Engineer: The target is a YciI family protein from Acidobacteriaceae: MSSSSPKRPDVPRNLKPYFLCLLKKGPRWNITEGNEDLMPKYLAWLRSETEARRILFAGPVTDRGDIIGIAVLAADTADEASAIADANPGIESGHFLAELHPCFLPALDGVKVEY

The starting nanobody, numbered sequentially, is: QVQLVESGGGLAKPGGSLRLSCVATGTLYNLISMGWYRQAPGKDRELVAEILIFNYIRYADSVKGRFTISRDDAKNAVYLQMSDLKSEDTAVYYCNIKLGPSSSRGSEPIYYWGQGTRVTVSS

Modelled complex:
Amino acid sequence: MSSSSPKRPDVPRNLKPYFLCLLKKGPRWNITEGNEDLMPKYLAWLRSETEARRILFAGPVTDRGDIIGIAVLAADTADEASAIADANPGIESGHFLAELHPCFLPALDGVKVEY
Amino acid sequence: QVQLVESGGGLAKPGGSLRLSCVATGTLYNLISMGWYRQAPGKDRELVAEILIFNYIRYADSVKGRFTISRDDAKNAVYLQMSDLKSEDTAVYYCNIKLGPSSSRGSEPIYYWGQGTRVTVSS
């Protein structure tokens, strides 16, 4: 009987489901009228969602392309992820557009951020 | 290093218009904001208009509805369209760029300033 080498999977183990949110330029990206409170409202929303651990972390993308930010969402379903994203005041106003992708990542339960 | 070149200042009559331009040379990674400040004689420098991350725009109360800031990322440029000019708009206007810190520079933003372009509004 020939011995075999231990099998090693070609994929990582111990991954948990999350959603990757790509924040993109929305249809009203260039509309400045009425946007005086957008950043304070966005930051308040981000702090609230992070405290609730619905958002693990988020930040701007700085290469000045069509993707302007990212976030990692703690959601099990597309509907849950959409509910988190839709509460973003910039998405409600049309300044941002969220593009949501289910993904696997190592457990992020220990990640803590302040905004 | 980043260098800023302003242009477009000059003399205008009340109610007139001018368009300021600022072109940055160098690498603009981690851009936080591009904007315009002004300083009238005997006064402190004040923010006029600024485009921050997420295309968030701020205006000084005194210029809202009269001035419009915009940018062209392909040209590393920021513009200020000034309309309905008033004598109180007379100042030297400075282009400003804020970049985020790198890990090698600690946590403080990096600021660049232009040399200034004069705007005079007089009857």

Analyst: All structures and outcomes here are computed, not measured.

Engineer: The first round is Y56K, in the binder's CDR2. Tyr56 touches the target's Glu36, Met39 and Pro40, and hydrogen-bonds to Glu36's backbone.

Analyst: It is a large predicted loss, with no reliable binding pose. A flexible, charged lysine probably cannot replace the ring against methionine and proline.

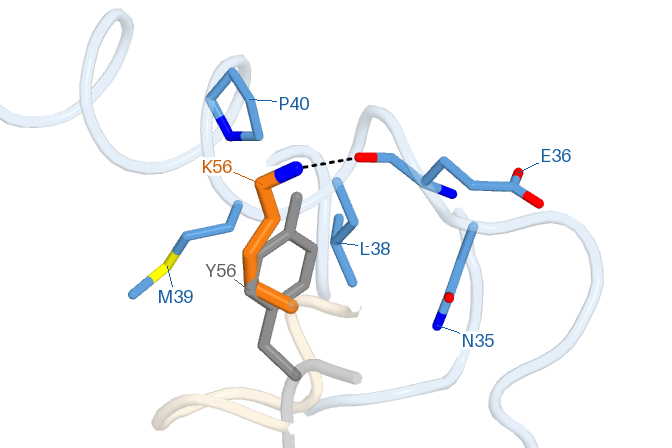
Y56K near the target's Glu36, Met39 and Pro40, with the old side chain gray, the new orange and target residues blue. Each close-up shows one of several predicted models, with close polar atoms joined by dashes; the discussion ignores those that don't recur across predictions.

Engineer: What about F54Y with Y56F? Phe54, also in CDR2, sits among the target's Leu23, Met39, Tyr42, Pro60, Ile68 and Phe96, its backbone hydrogen-bonded to His95.

Analyst: The pair ranks higher and becomes the current lead. Tyr54 keeps those contacts except Met39 and adds a hydrogen bond to the target's Gly59 backbone. Phe56 now meets Leu38, Met39, Tyr42 and Phe96, a hydrophobic patch that should suit it. Either mutation could be responsible.

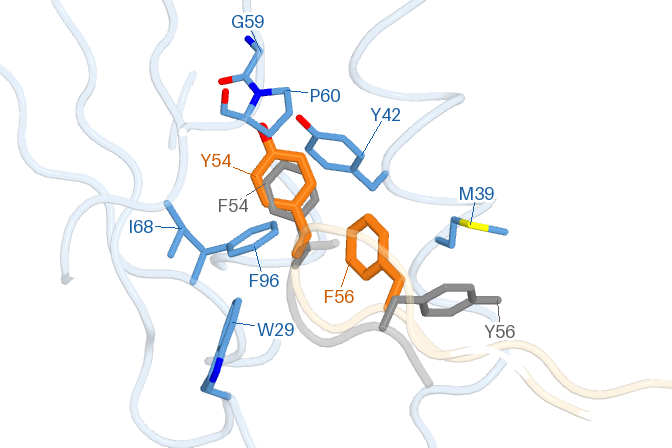
F54Y and Y56F with the target's Met39, Tyr42, Gly59 and Phe96.

Engineer: Does Y54L matter, removing the ring and its Gly59 bond?

Analyst: The ranking barely moves, so Tyr54 stays. Leucine loses the target's Leu23 and Gly59 but retains Tyr42, Pro60, Ile68 and Phe96, while binder Arg58 picks up Met39. Hydrophobic packing may matter more than that bond.

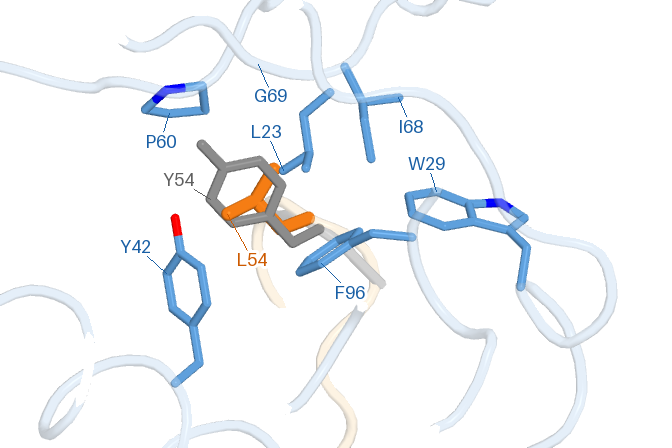
Y54L amid the target's Tyr42, Pro60, Ile68 and Phe96.

Engineer: Next come I53T and Y54D. Both old residues touch the target's Pro60.

Analyst: This variant ranks far lower and has no dependable pose. Burying aspartate's charge in a hydrophobic pocket is the likely cost, though threonine may contribute.

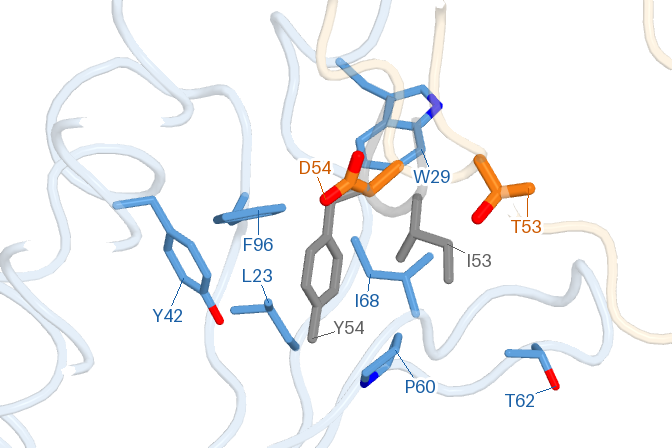
I53T and Y54D overlaid on the earlier pose, near the target's Pro60 and Ile68.

Engineer: R58D reverses a CDR2 charge. In the current lead, Arg58 has no persistent target contact.

Analyst: Predicted binding is essentially unchanged, and Arg58 remains. Aspartate makes no lasting contact either, which may explain the tolerance. Binder Asn55 gains a hydrogen bond to the target's Asn30, while binder Ile57 leaves Thr32.

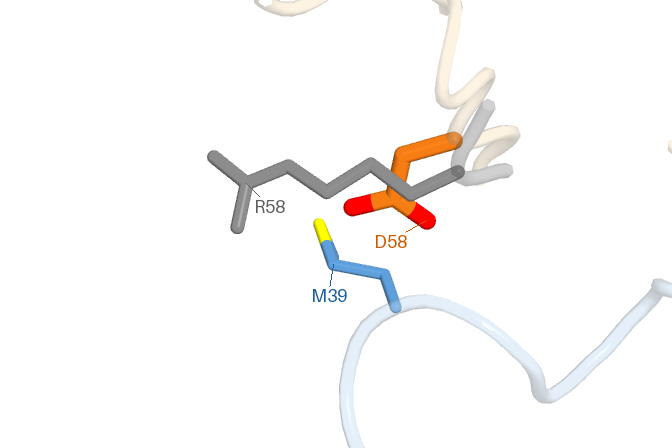
R58D beside the target's Met39.

Engineer: And L52H, where CDR2's Leu52 rests against the target's Met39?

Analyst: It ranks about level and is not kept. Histidine still touches Met39, apparently an adequate substitute. Binder Lys64 gains a salt bridge with the target's Glu36 and binder Asp73 touches Arg64, but binder Asn30 loses its hydrogen bond to Thr62.

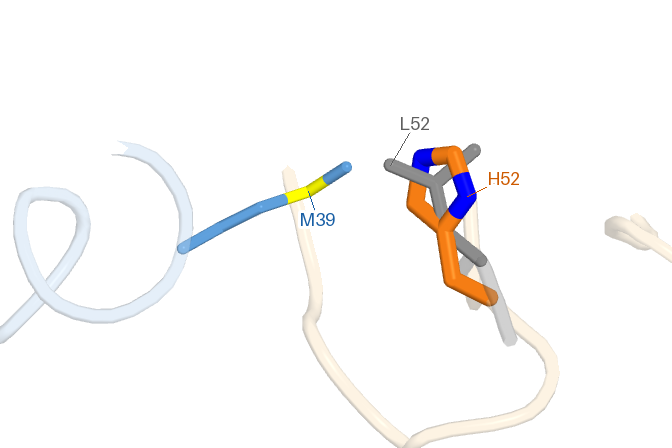
L52H next to the target's Met39.

Engineer: Y54Q and F56H replace both rings that touch the target's Tyr42 and Phe96.

Analyst: The predicted loss is large, and no convincing pose emerges. Two more polar side chains probably match this greasy surface poorly.

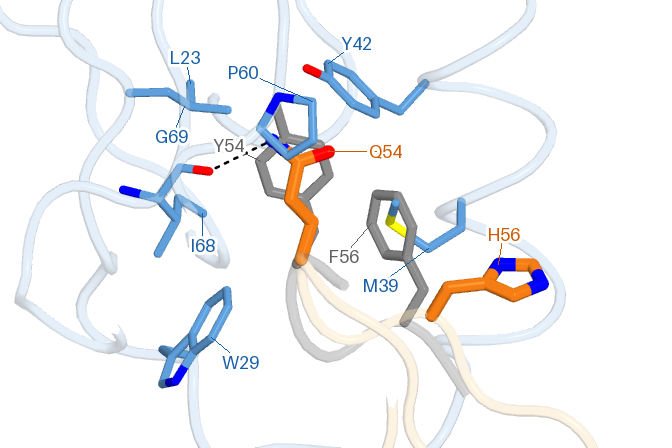
Y54Q and F56H near the target's Met39, Tyr42 and Ile68.

Engineer: How do Y54W, N55S and I57T fare together? Tyr54 occupies the pocket, Asn55 touches the target's Trp29 and hydrogen-bonds to its backbone, and Ile57 touches Thr32.

Analyst: The variant is predicted to bind far more weakly. Trp54 reaches the target's Trp29 and bonds to Ile68's backbone instead of Gly59's. Ser55 keeps its Trp29 bond without the packing, and both it and Thr57 hydrogen-bond to Asn35. The extra bonds do not explain the loss.

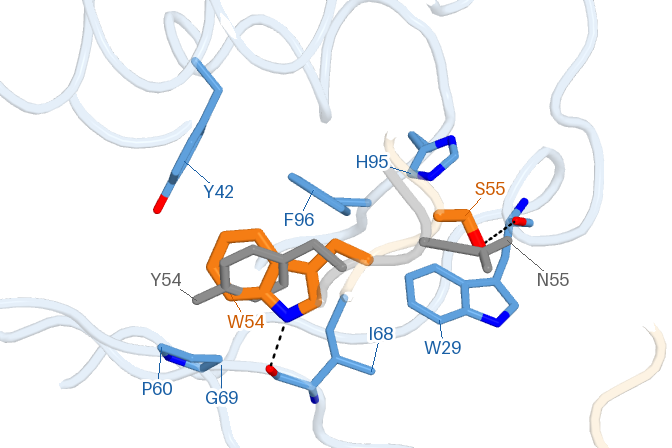
Y54W and N55S with the target's Trp29, Ile68 and His95.

Engineer: Consider Y54R, F56Y and I57L, changing both hydrophobic-facing rings and the contact with the target's Thr32.

Analyst: They rank far lower, and the modelled nanobody shifts to another site. Arg54 forms a salt bridge with the target's Asp76 but lies near the like-charged Lys16. Tyr56 meets Asp76, Thr77 and Glu80, and Leu57 has no steady partner. The original pocket probably disfavors arginine's charge.

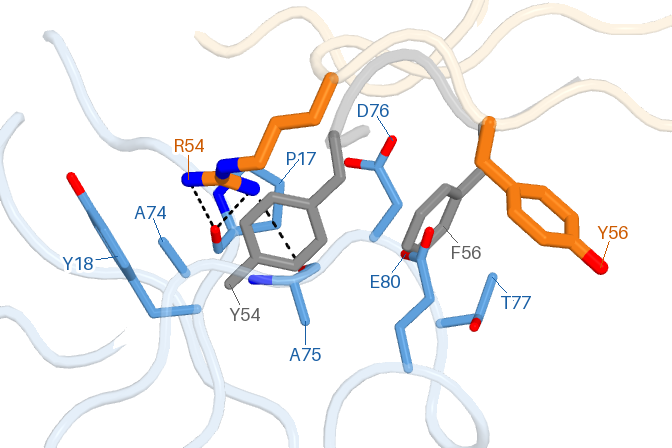
Y54R and F56Y near the target's Asp76 and Glu80, with the old binder overlaid on the new pose.

Engineer: What does Y54W do alone, in place of the tyrosine bonded to the target's Gly59?

Analyst: It is a clear predicted loss, though smaller than with N55S and I57T. Tryptophan keeps the pocket contacts, adds Trp29 and again bonds to Ile68's backbone. Its bulk may strain the fit.

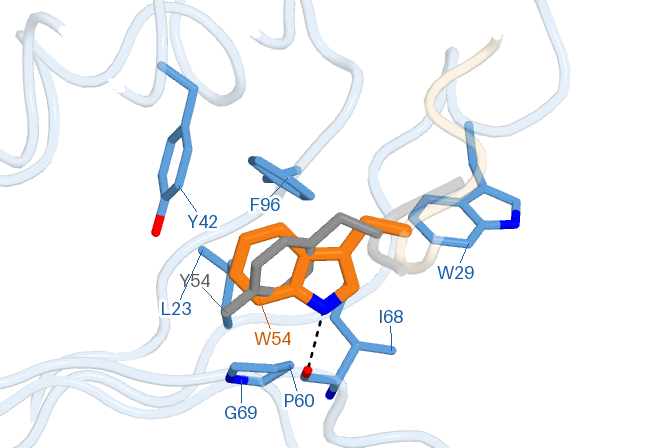
Y54W among the target's Leu23, Trp29 and Ile68.

Engineer: Y54I puts an isomer of leucine where tyrosine spans the target's Leu23, Pro60 and their neighbors.

Analyst: That ranks much lower. Isoleucine retains Tyr42, Ile68, Phe96 and the His95 backbone bond, but loses Leu23, Gly59 and, unlike leucine, Pro60. Branching next to the backbone may fit this pocket badly.

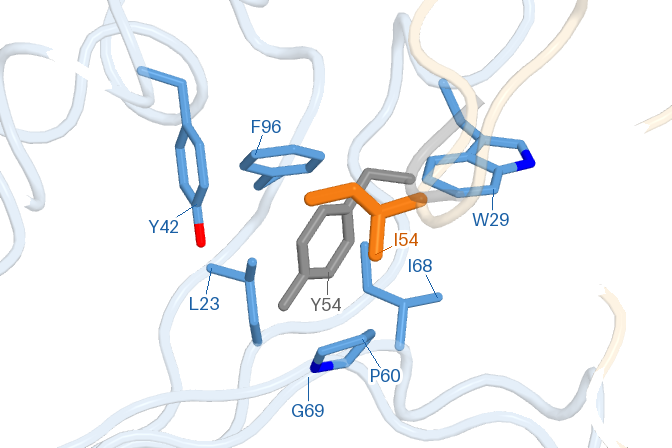
Y54I with the target's Tyr42, Pro60 and Ile68.

Engineer: In CDR1, Leu28 only grazes the target's Arg64. What about L28I?

Analyst: No real change is predicted, and leucine stays. Isoleucine grazes Arg64 too, so shape probably matters little at this edge.

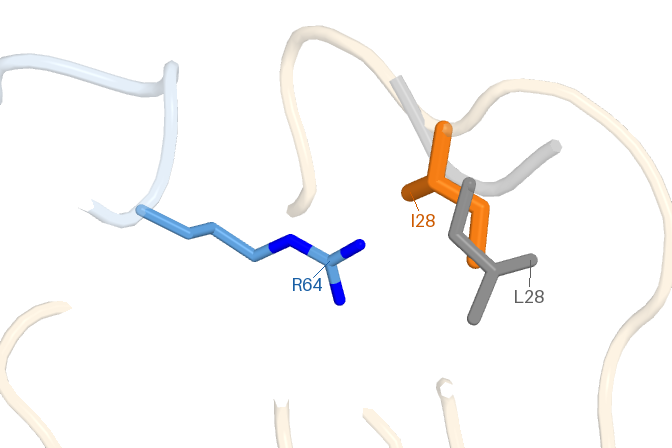
L28I beside the target's Arg64.

Engineer: Now take F56H with R58Y. Phe56 covers the target's Leu38, Met39, Tyr42 and Phe96, while Arg58 has no stable contact.

Analyst: Much weaker binding is predicted. His56 holds only Met39, and Tyr58 finds no regular partner. Lost hydrophobic packing at 56 is the likelier cause, though it is not isolated.

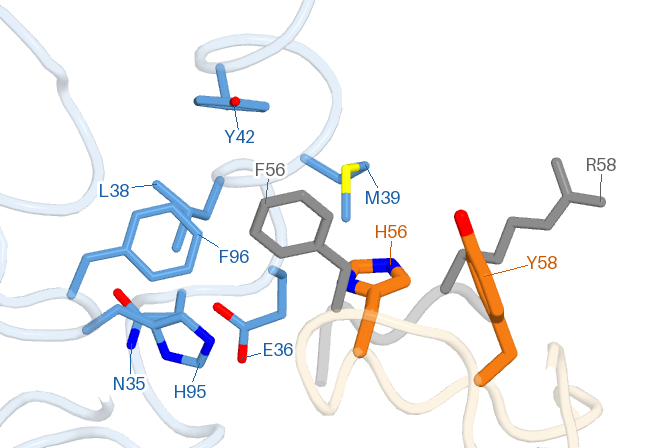
F56H and R58Y near the target's Leu38, Met39 and Phe96.

Engineer: How about L52Q, F56S and R58K? Leu52 and Phe56 share the target's Met39, and Arg58 remains largely free.

Analyst: The combination ranks lower. Ser56 touches only Met39, and neither Gln52 nor Lys58 holds a contact. Binder Tyr54 trades Leu23 for Met39, and Asn55 gains a backbone bond to the target's Asn35. Reduced hydrophobic coverage plausibly accounts for the loss.

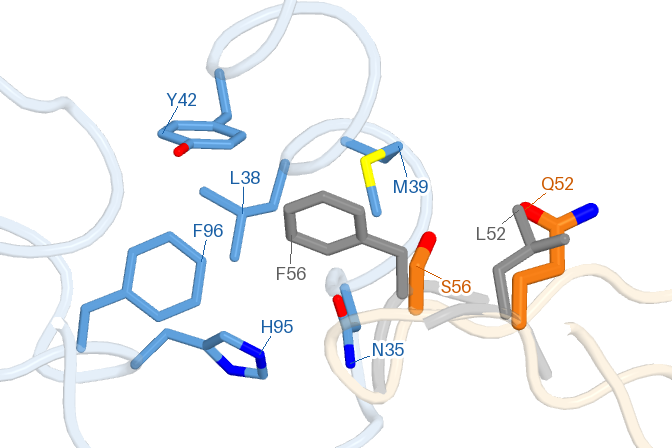
F56S and L52Q near the target's Met39, Tyr42 and Phe96.

Engineer: Y54D and F56A remove both rings from the target's Tyr42 and Phe96. What follows?

Analyst: A large predicted loss follows, without a trustworthy pose. Aspartate brings charge to the pocket, and alanine is probably too small to cover the adjoining patch.

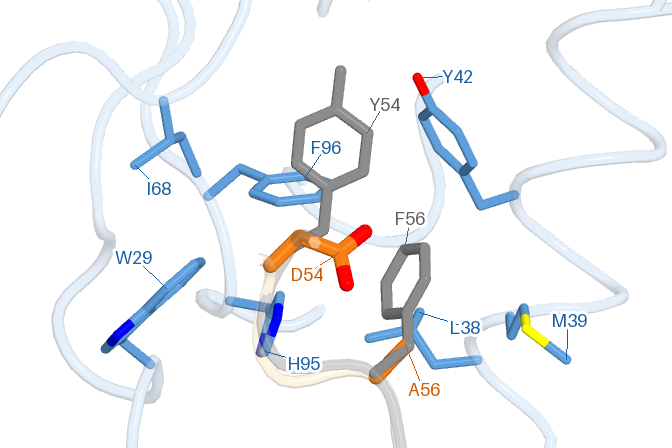
Y54D and F56A overlaid on the earlier pose, near the target's Tyr42 and Phe96.

Engineer: S102R is in CDR3, where Ser102 has no sustained target contact.

Analyst: It is predicted to bind more tightly and becomes the current lead. Arg102 has no sustained contact either, although binder Asn55 gains a backbone bond to the target's Asn35 and Ile57 now touches that residue. Any effect seems indirect, and the contacts leave its cause unclear.

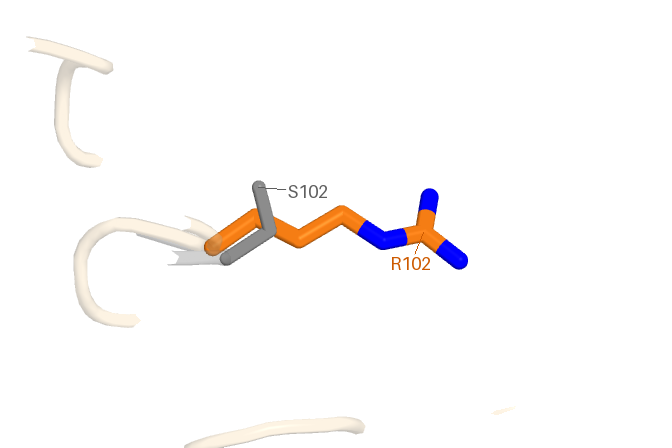
S102R, with no target residue close enough to draw.

Engineer: What of I53V, I57V and R58K? Ile53 touches the target's Pro60, Ile57 touches Thr32 and Asn35 with a backbone bond to the latter, and Arg58 brushes Met39.

Analyst: Together they give a predicted gain and are kept. Val53 retains Pro60, Val57 touches Thr32, Asn35 and Glu36, and Lys58 settles against Met39. Both backbone bonds to Asn35 disappear, but binder Tyr59 and Ile69 gain hydrogen bonds with the target's Thr32. Smaller side chains may let the loop sit closer, though no single mutation can be credited.

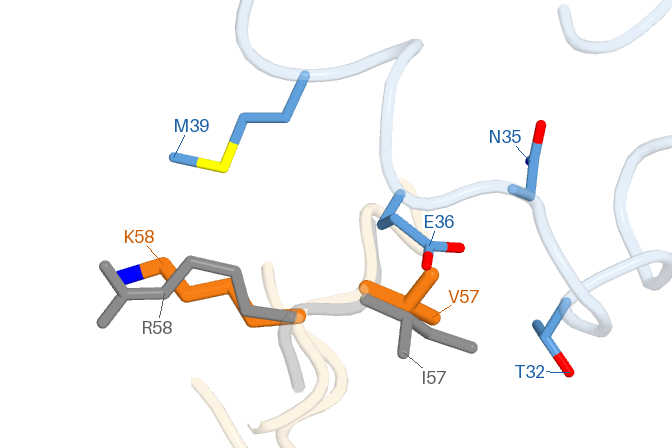
I57V and R58K with the target's Thr32, Asn35, Glu36 and Met39.

Engineer: Which design is best overall?

Analyst: The one carrying I53V, F54Y, Y56F, I57V, R58K and S102R ranks far higher than the start, with a confidently predicted interface: QVQLVESGGGLAKPGGSLRLSCVATGTLYNLISMGWYRQAPGKDRELVAEILVYNFVKYADSVKGRFTISRDDAKNAVYLQMSDLKSEDTAVYYCNIKLGPRSSRGSEPIYYWGQGTRVTVSS

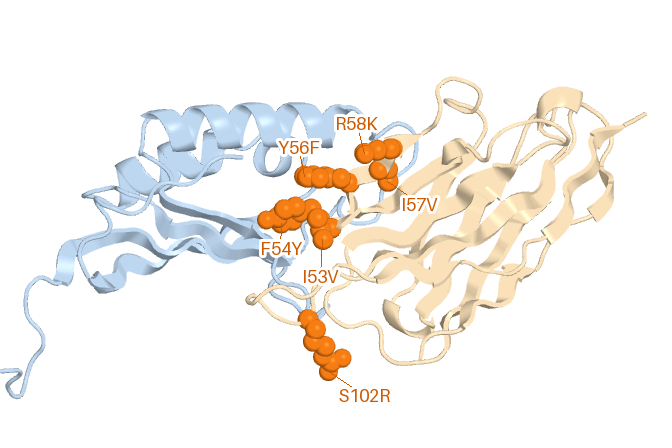
The final complex, with the target pale blue, the binder pale orange and side chains changed from the start as orange spheres.

Engineer: What does this target want from a binder?

Analyst: The predictions favor a hydrophobic CDR2 core. Position 54 suits tyrosine, or about equally leucine, in the pocket around the target's Tyr42, Pro60, Ile68 and Phe96. Position 56 suits phenylalanine against Leu38, Met39, Tyr42 and Phe96.

Around these, the best model has valines at 53 and 57, Lys58 on the target's Met39, and Asn55 on Trp29. Binder Asn30 hydrogen-bonds to the target's Thr62, Tyr59 and Ile69 to Thr32, and framework Asp73 and Asn76 engage Arg64. Arginine is favored at 102 for unclear reasons, while 28, 52 and 58 tolerate the single mutations tried.

The predictions argue against tryptophan or isoleucine at 54. They also disfavor charged, small or strongly polar side chains at 54 and 56, although most of that evidence comes from combined mutations.